Client: A phenylalanine on a beta strand, with isoleucines and a lysine nearby, marks the site on my target, a BLUF domain-containing protein from Bacteroidota.

The target sequence is: MYYYLLYFGIARNQFTAEDFNSLLAKARSRNESLDITGKLLHCEGTFIQLLEGKKENVEEVYHSITKDDRLIALKIITVGAASERYYKDWSMAFKDVTMAEINEIENCSHHDVAAYIKSASAIRLLKLLVIA

The starting minibinder is: SLALFSGAGVLTGISLEFIGQIVEETDDEDVLEAFLRHLARYRNISEETRREYRRRVEERLARVRRRRQ

Predicted structure:
């Protein structure tokens, strides 16, 4: 039913607060109009994002992201289909992807990294990124 | 092997894994130069790890530049 796409990317140059505000405002409006949910993580110029929704809309959103000159080195980590969304209960995408949420993720435990290194899936990567 | 740190260390470890994959695939000099800038700024990796990834990026960048000349 739902398609998901998880990607890695980095900032071409360091993001200012204005850059974050601009990125989040555009993404929130676009994702709401296309019924996209997910989560964006940022730490020191690294971005990891999950997008969930109808396949055509997820692909359209990702394609738009690849055209954003502030992001570079984009690579799809994994894609797949699921009967339900991973983040359906977390509000709309980017609702509160803030520096505070990014800082919370910085306090995650180290023990789940080994699962990522050996074998990664969208669910395992999301657990590593959400665990606080 | 990756250095494991706090939450920022986990994200840095994931970043290094994908830098390692992309550096073997890309001919884009802007990407490679961005990798060098990011490697220099990571605070949660050992100097040994930083040197190894920098070496890999610089070797790829040199190869790409030679092909364009």
């Amino acid at each position: 039913m739902y398609y998901y796409l998880l990607y890695f990317g980095i900032a071409r140059n360091q993001f200012t607060a204005e850059d974050f505000n601009s990125l989040l405002a555009k993404a929130r409006s676009r994702n709401e109009s296309l019924d996209i949910t997910g989560k964006l993580l940022h730490c020191e110029g690294t971005f990891i994002q999950l997008l969930e929704g109808k396949k055509e809309n997820v692909e359209e959103v990702y394609h738009s992201i690849t055209k954003d000159d502030r992001l570079i080195a984009l690579k799809i980590i994994t894609v797949g289909a699921a009967s339900e969304r991973y983040y359906k209960d977390w509000s709309m995408a980017f609702k509160d992807v803030t520096m505070a949420e990014i800082n919370e993720i910085e306090n995650c435990s180290h023990h789940d990294v080994a699962a990522y290194i050996k074998s990664a899936s969208a669910i395992r990567l999301l657990k590593l990124l959400v665990i606080a | 092997s990756l250095a494991l740190f706090s939450g920022a260390g986990v994200l840095t470890g994931i970043s290094l894994e994908f830098i390692g994959q992309i550096v073997e695939e890309t001919d884009d000099e802007d990407v490679l130069e961005a990798f060098l800038r990011h490697l220099a700024r990571y605070r949660n990796i050992s100097e040994e790890t930083r040197r190894e990834y920098r070496r890999r990026v610089e070797e790829r960048l040199a190869r790409v530049r030679r092909r364009r000349q």

Consultant: Every verdict on binding here comes from scoring a predicted structure, so both structures and outcomes are computed rather than measured. Each variant is built on the running best and compared with it. Residues belong to the binder unless we call them the target's.

Client: What does L4->V + F18->N do? Loop residue L4 has no steady contact, while F18 in helix 1 rests on target F8, K75 and I77.

Consultant: It brings a large predicted loss, with no reliable placement of the binder. Asparagine probably covers that largely nonpolar strand surface poorly, though the two edits are not separated.

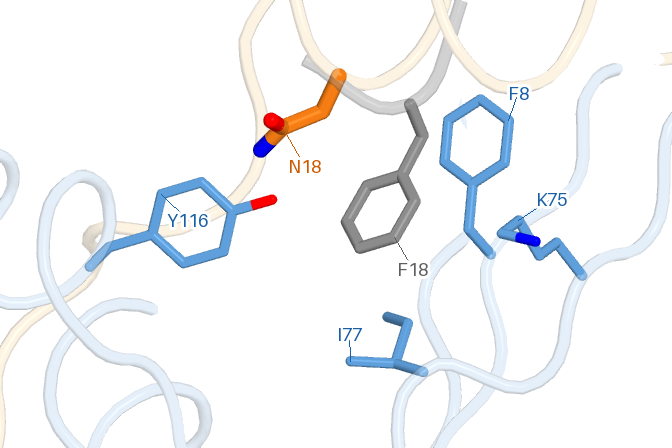
F18->N near target F8, K75 and I77, with the old side chain gray, the new one orange and target residues blue. In every panel, a dashed line is a polar contact in that particular model; the description keeps to bonds found in a majority of the models.

Client: And E25->R? In helix 1, E25 forms a salt bridge with target K75.

Consultant: Predicted affinity is far lower, and no dependable pose emerges. Arginine likely turns an attraction to the lysine into repulsion.

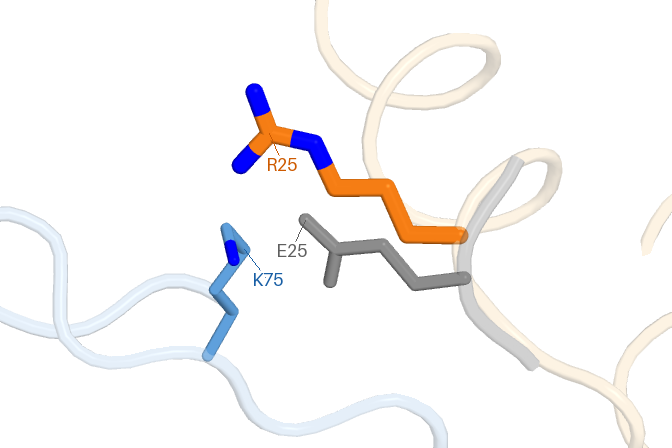
E25->R beside target K75.

Client: Consider G7->N + A8->R + F18->W + A34->M. In the loop, G7 has no steady partner and A8 grazes target C43. F18 covers the strands, and A34 in helix 2 brushes target I10 and I72.

Consultant: This variant is far inferior by the score and has no settled pose. Tryptophan may be too bulky here, but any of the four could contribute.

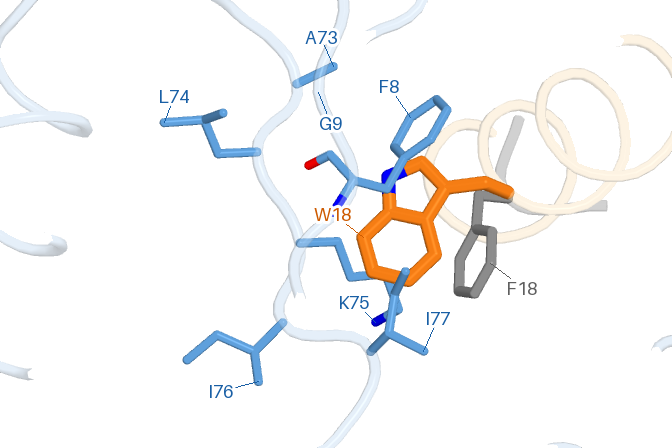
F18->W among target F8, K75 and I77.

Client: What about I14->T + V31->E? I14 in helix 1 contacts target I48, and V31 in helix 2 meets target I72 and A73.

Consultant: Predicted binding is sharply reduced, leaving the placement uncertain. Both edits add polarity at hydrophobic contacts, so either may be responsible.

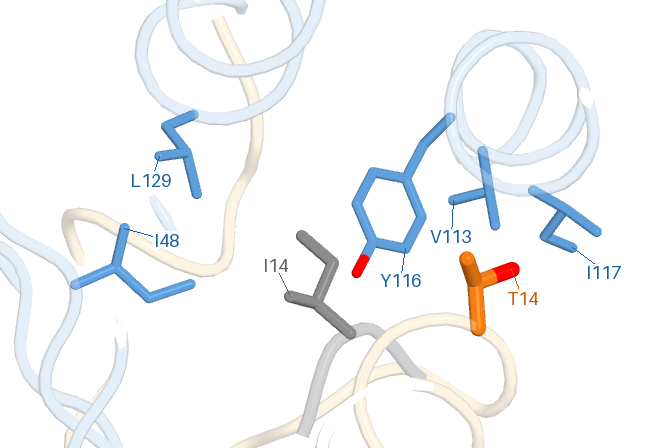
I14->T near target I48, I117 and L129.

Client: How does Y42->F fare? This loop tyrosine hydrogen-bonds to target T46.

Consultant: It gives a predicted gain and becomes the running best. F42 only brushes target E44 and T46. Meanwhile H38 gives up its hydrogen bond to the backbone of target A11, and instead bonds to and packs against target T46. Removing the hydroxyl may free that threonine for the histidine.

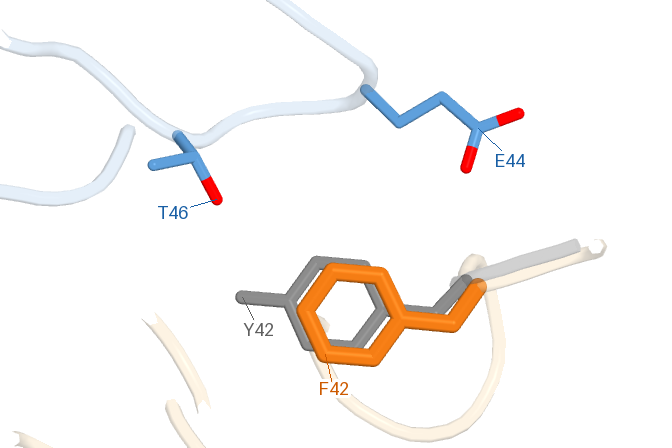
Y42->F beside target E44 and T46.

Client: And I14->S? I14 now lies against target I48 and I117.

Consultant: That is computed to be strongly unfavorable, with no trustworthy pose. As a lone edit, it suggests that position 14 needs nonpolar bulk, which fits the threonine variant too.

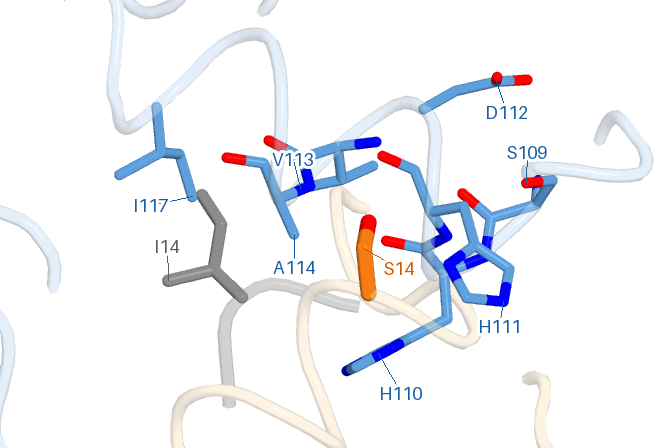
I14->S near target V113, A114 and I117.

Client: Take A8->H + S15->A + F18->L + R43->S. A8 touches target I102, S15 in helix 1 hydrogen-bonds to target T46, and F18 still covers target F8, K75 and I77. Loop residue R43 has a salt bridge and a backbone hydrogen bond with target E44, and leans on target M99.

Consultant: Predicted affinity is higher, so all four carry forward. H8 reaches target C43, M99 and I102, A15 meets target F8, and L18 keeps the phenylalanine's partners. S43 retains the backbone bond to target E44 and replaces the salt bridge with a hydrogen bond. L11 loses target C43, and I14 loses target I48. Smaller side chains may seat helix 1 better, but no single edit can take the credit.

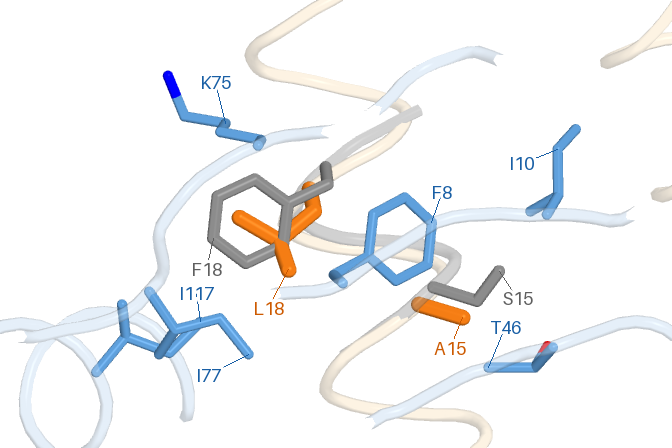
F18->L + S15->A against target F8, T46, K75 and I77.

Client: What of S6->K? This loop serine skims target M99, I102, N103 and E104.

Consultant: Predicted binding is essentially unchanged, and the running best stays. The pose shifts, K6 grazes target S109, and H8 leaves target M99. Such light contacts probably contribute little.

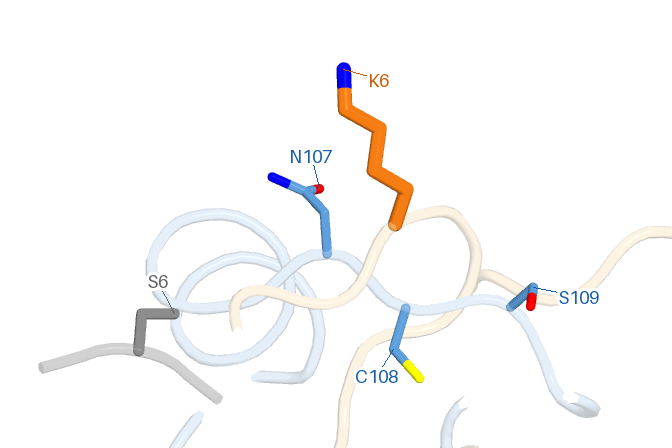
S6->K near target N107, C108 and S109.

Client: And E17->R + F42->K? E17 in helix 1 rests on target I117, and F42 lightly touches target E44 and T46.

Consultant: The predicted loss is large, and no convincing pose remains. The added positive charge or the missing ring might matter, but the old contacts don't explain it.

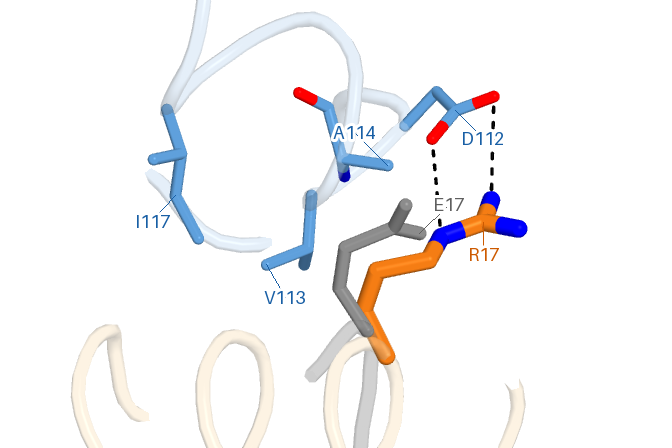
E17->R near target D112, V113 and I117.

Client: How about S6->T + H8->P + G9->R + F35->I? Loop residues S6 and G9 skim the target around I102, H8 contacts target C43, M99 and I102, and F35 in helix 2 sits on target I10 and A73.

Consultant: It is about level by the score and is not kept. In a shifted pose, T6 and R9 have no steady partners, P8 keeps only target C43, and I35 just grazes the ring's former partners. I19 gains target F8, perhaps offsetting the lighter packing.

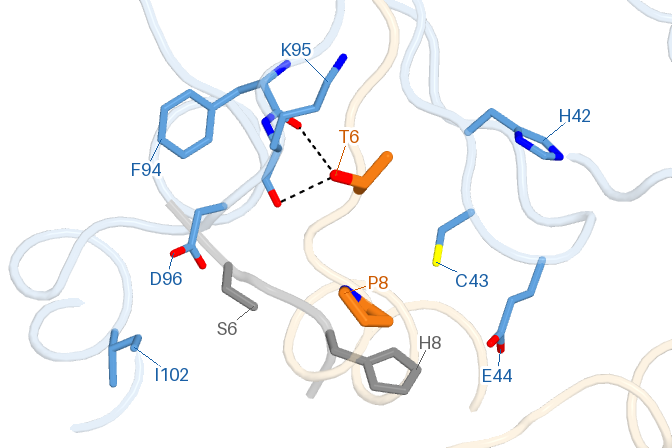
H8->P + S6->T near target C43, E44 and I102.

Client: What happens with L18->E + S43->N? L18 lies on target F8, K75 and I77, and S43 hydrogen-bonds to target E44.

Consultant: Predicted affinity is much lower, without a reliable pose. Burying a carboxylate on nonpolar surface is probably costly even beside a lysine, although S43->N may share the blame.

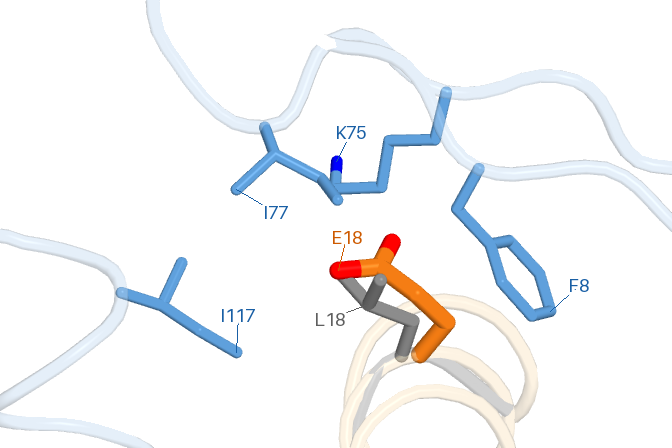
L18->E among target F8, K75 and I77.

Client: And E17->Y + R37->L? E17 touches target I117, while R37 in helix 2 hydrogen-bonds to the backbone of target R12.

Consultant: Predicted binding holds steady, and neither edit is kept. With the pose shifted, Y17 lies against target A114 and I117, L37 brushes target R12 and N13, and L11 regains target C43. New packing may balance the lost bond.

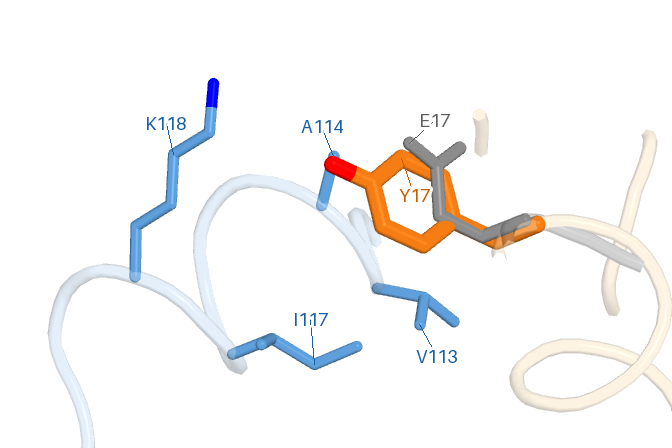
E17->Y beside target A114 and I117.

Client: Consider F5->V + S6->Q + H8->Y + G13->A. Loop residue F5 grazes target L128, S6 skims the target around I102, H8 meets target C43, M99 and I102, and G13 in helix 1 brushes target V113.

Consultant: There is no clear predicted gain or loss, so the running best stands. The binder shifts, bringing V5 onto target E104, A13 onto target V113 and L11 onto target C43. Q6 has no steady partner, and Y8 only grazes target C108. This loop seems able to trade one set of contacts for another.

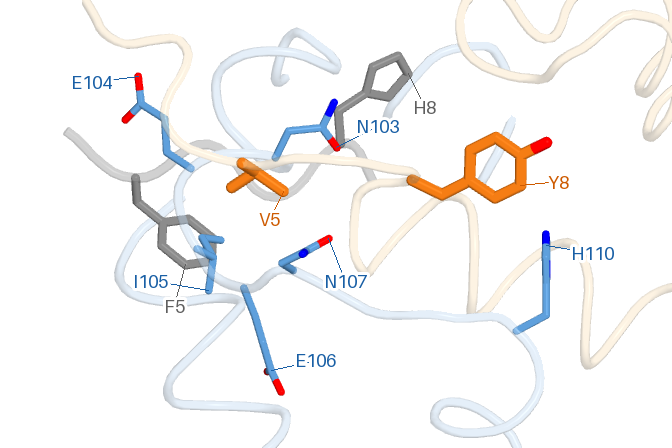
F5->V + H8->Y near target N103, E104 and N107.

Client: What about H38->F + N44->G? H38 in helix 2 contacts target I10, G45 and T46, hydrogen-bonding to the threonine. Loop residue N44 rests on target M99.

Consultant: The pair is superior by the score and becomes the running best. F38 keeps the same neighbors without the hydrogen bond, and G44 skims target E44 and M99. The pose shifts, so V10 forms a backbone hydrogen bond with target E106 and settles against target S121 and R124. H8 loses target M99, L11 loses target I48, and L18 loses target F8. A nonpolar ring may suit this patch, or glycine may let the loop relax, but the effects can't be separated.

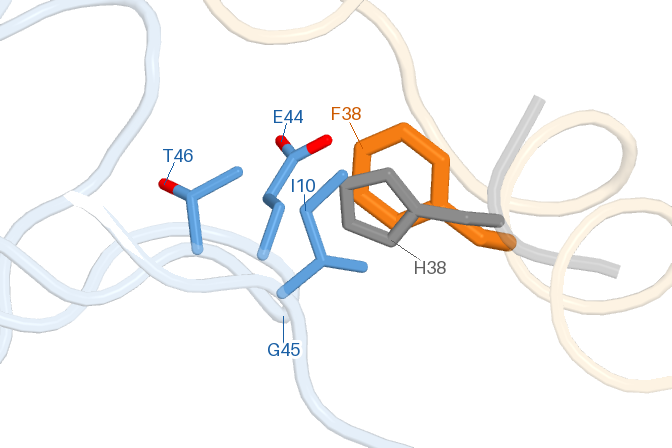
H38->F against target I10, G45 and T46.

Client: And F5->L + I19->V + V23->A + I45->P? I19 in helix 1 contacts target I10. V23 in that helix and loop residues F5 and I45 have no steady target contact.

Consultant: The combination is computed to be highly unfavorable, with no dependable placement. Trimming I19 may loosen the interface, or proline and alanine may disturb the binder's own fold. The contacts alone don't settle it.

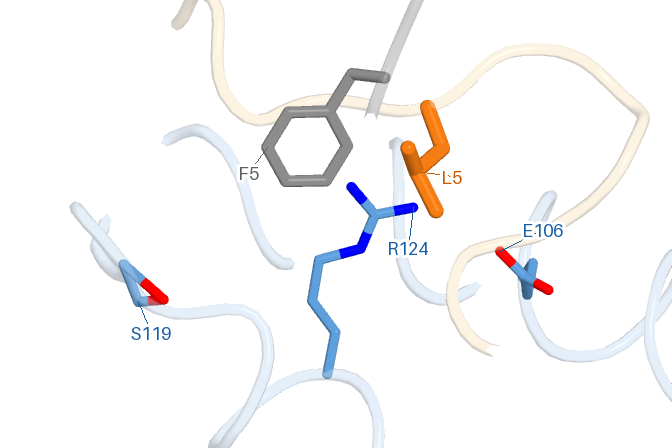
F5->L near target E106, S119 and R124.

Client: How does L11->V + E17->H do? L11 in helix 1 touches target T46 and I102, and E17 now forms a salt bridge with target K75.

Consultant: Predicted affinity is about the same, and the pair is not carried forward. V11 keeps both partners and adds target F8, H17 has no steady contact, and L18 trades target L74 for target F8. The salt bridge appears dispensable, unless the new packing compensates.

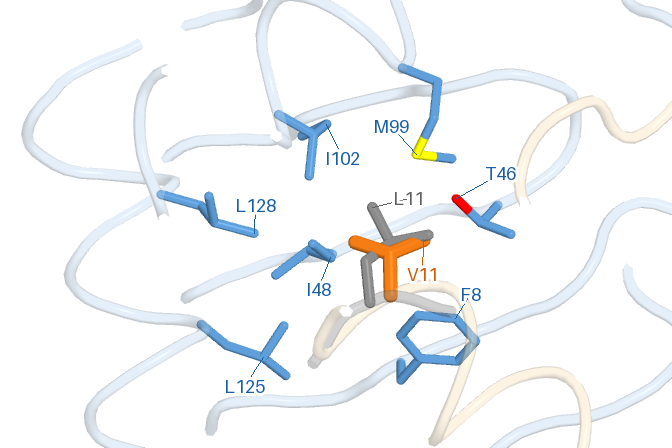
L11->V among target F8, T46 and I102.

Client: What about E17->W alone, replacing that same partner of target K75?

Consultant: The two designs roughly tie by the score, so E17 stays. Tryptophan lies against target K75, and that packing may stand in for the charge pair.

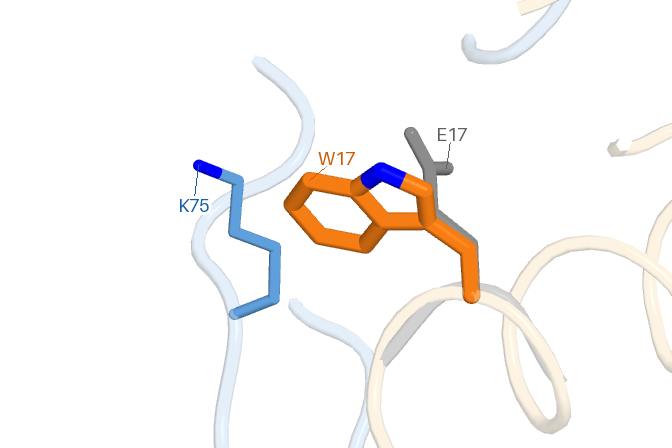
E17->W beside target K75.

Client: And F35->K + F42->M? F35 now sits on target I72 and A73, and F42 on target E44 and M99.

Consultant: Predicted binding is greatly reduced, and the pose becomes unreliable. Since a variant with isoleucine at 35 holds level, charge on that nonpolar patch is a plausible cause, though losing the ring at 42 may also count.

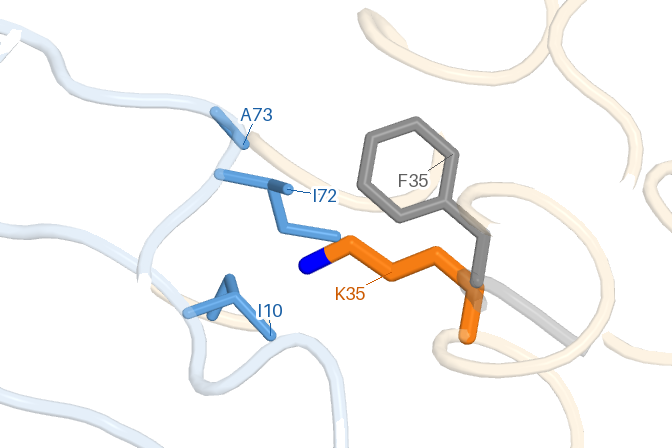
F35->K near target I10, I72 and A73.

Client: Which design is best overall?

Consultant: The one carrying A8->H + S15->A + F18->L + H38->F + Y42->F + R43->S + N44->G. It is far superior to the start by the score, and its interface is confidently predicted.

Its sequence is: SLALFSGHGVLTGIALELIGQIVEETDDEDVLEAFLRFLARFSGISEETRREYRRRVEERLARVRRRRQ

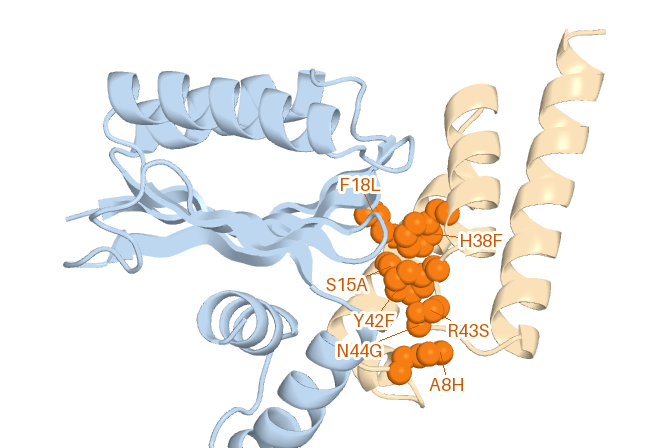
The whole final complex, with the target pale blue, the binder pale orange and side chains that differ from the start as orange spheres.

Client: So what does this target want from a binder?

Consultant: The predictions favor a nonpolar face over the target's strands. Helix 1 supplies I14 and a small A15 against target F8, with L18, I19 and I22 around target I10 and A73. V10 and L11 extend that face to the target's helices. From helix 2, hydrophobic F35 covers target I72 and A73, and aromatic F38 covers target I10, G45 and T46. In the following loop, phenylalanine is favored over tyrosine at 42. Hydrogen bonds line the edge, from R37 to target R12 and N13 and from S43 to target E44.

Positions 6, 8 and 17 accept several kinds of side chain, though variants with arginine at 8 or 17 fare badly. The clearest things to avoid are serine at 14 and, at least in the starting pose, arginine at 25. With less certainty, because those edits come in combinations, the predictions also disfavor polar or oversized residues at 18 and charge at 31, 35 or 42.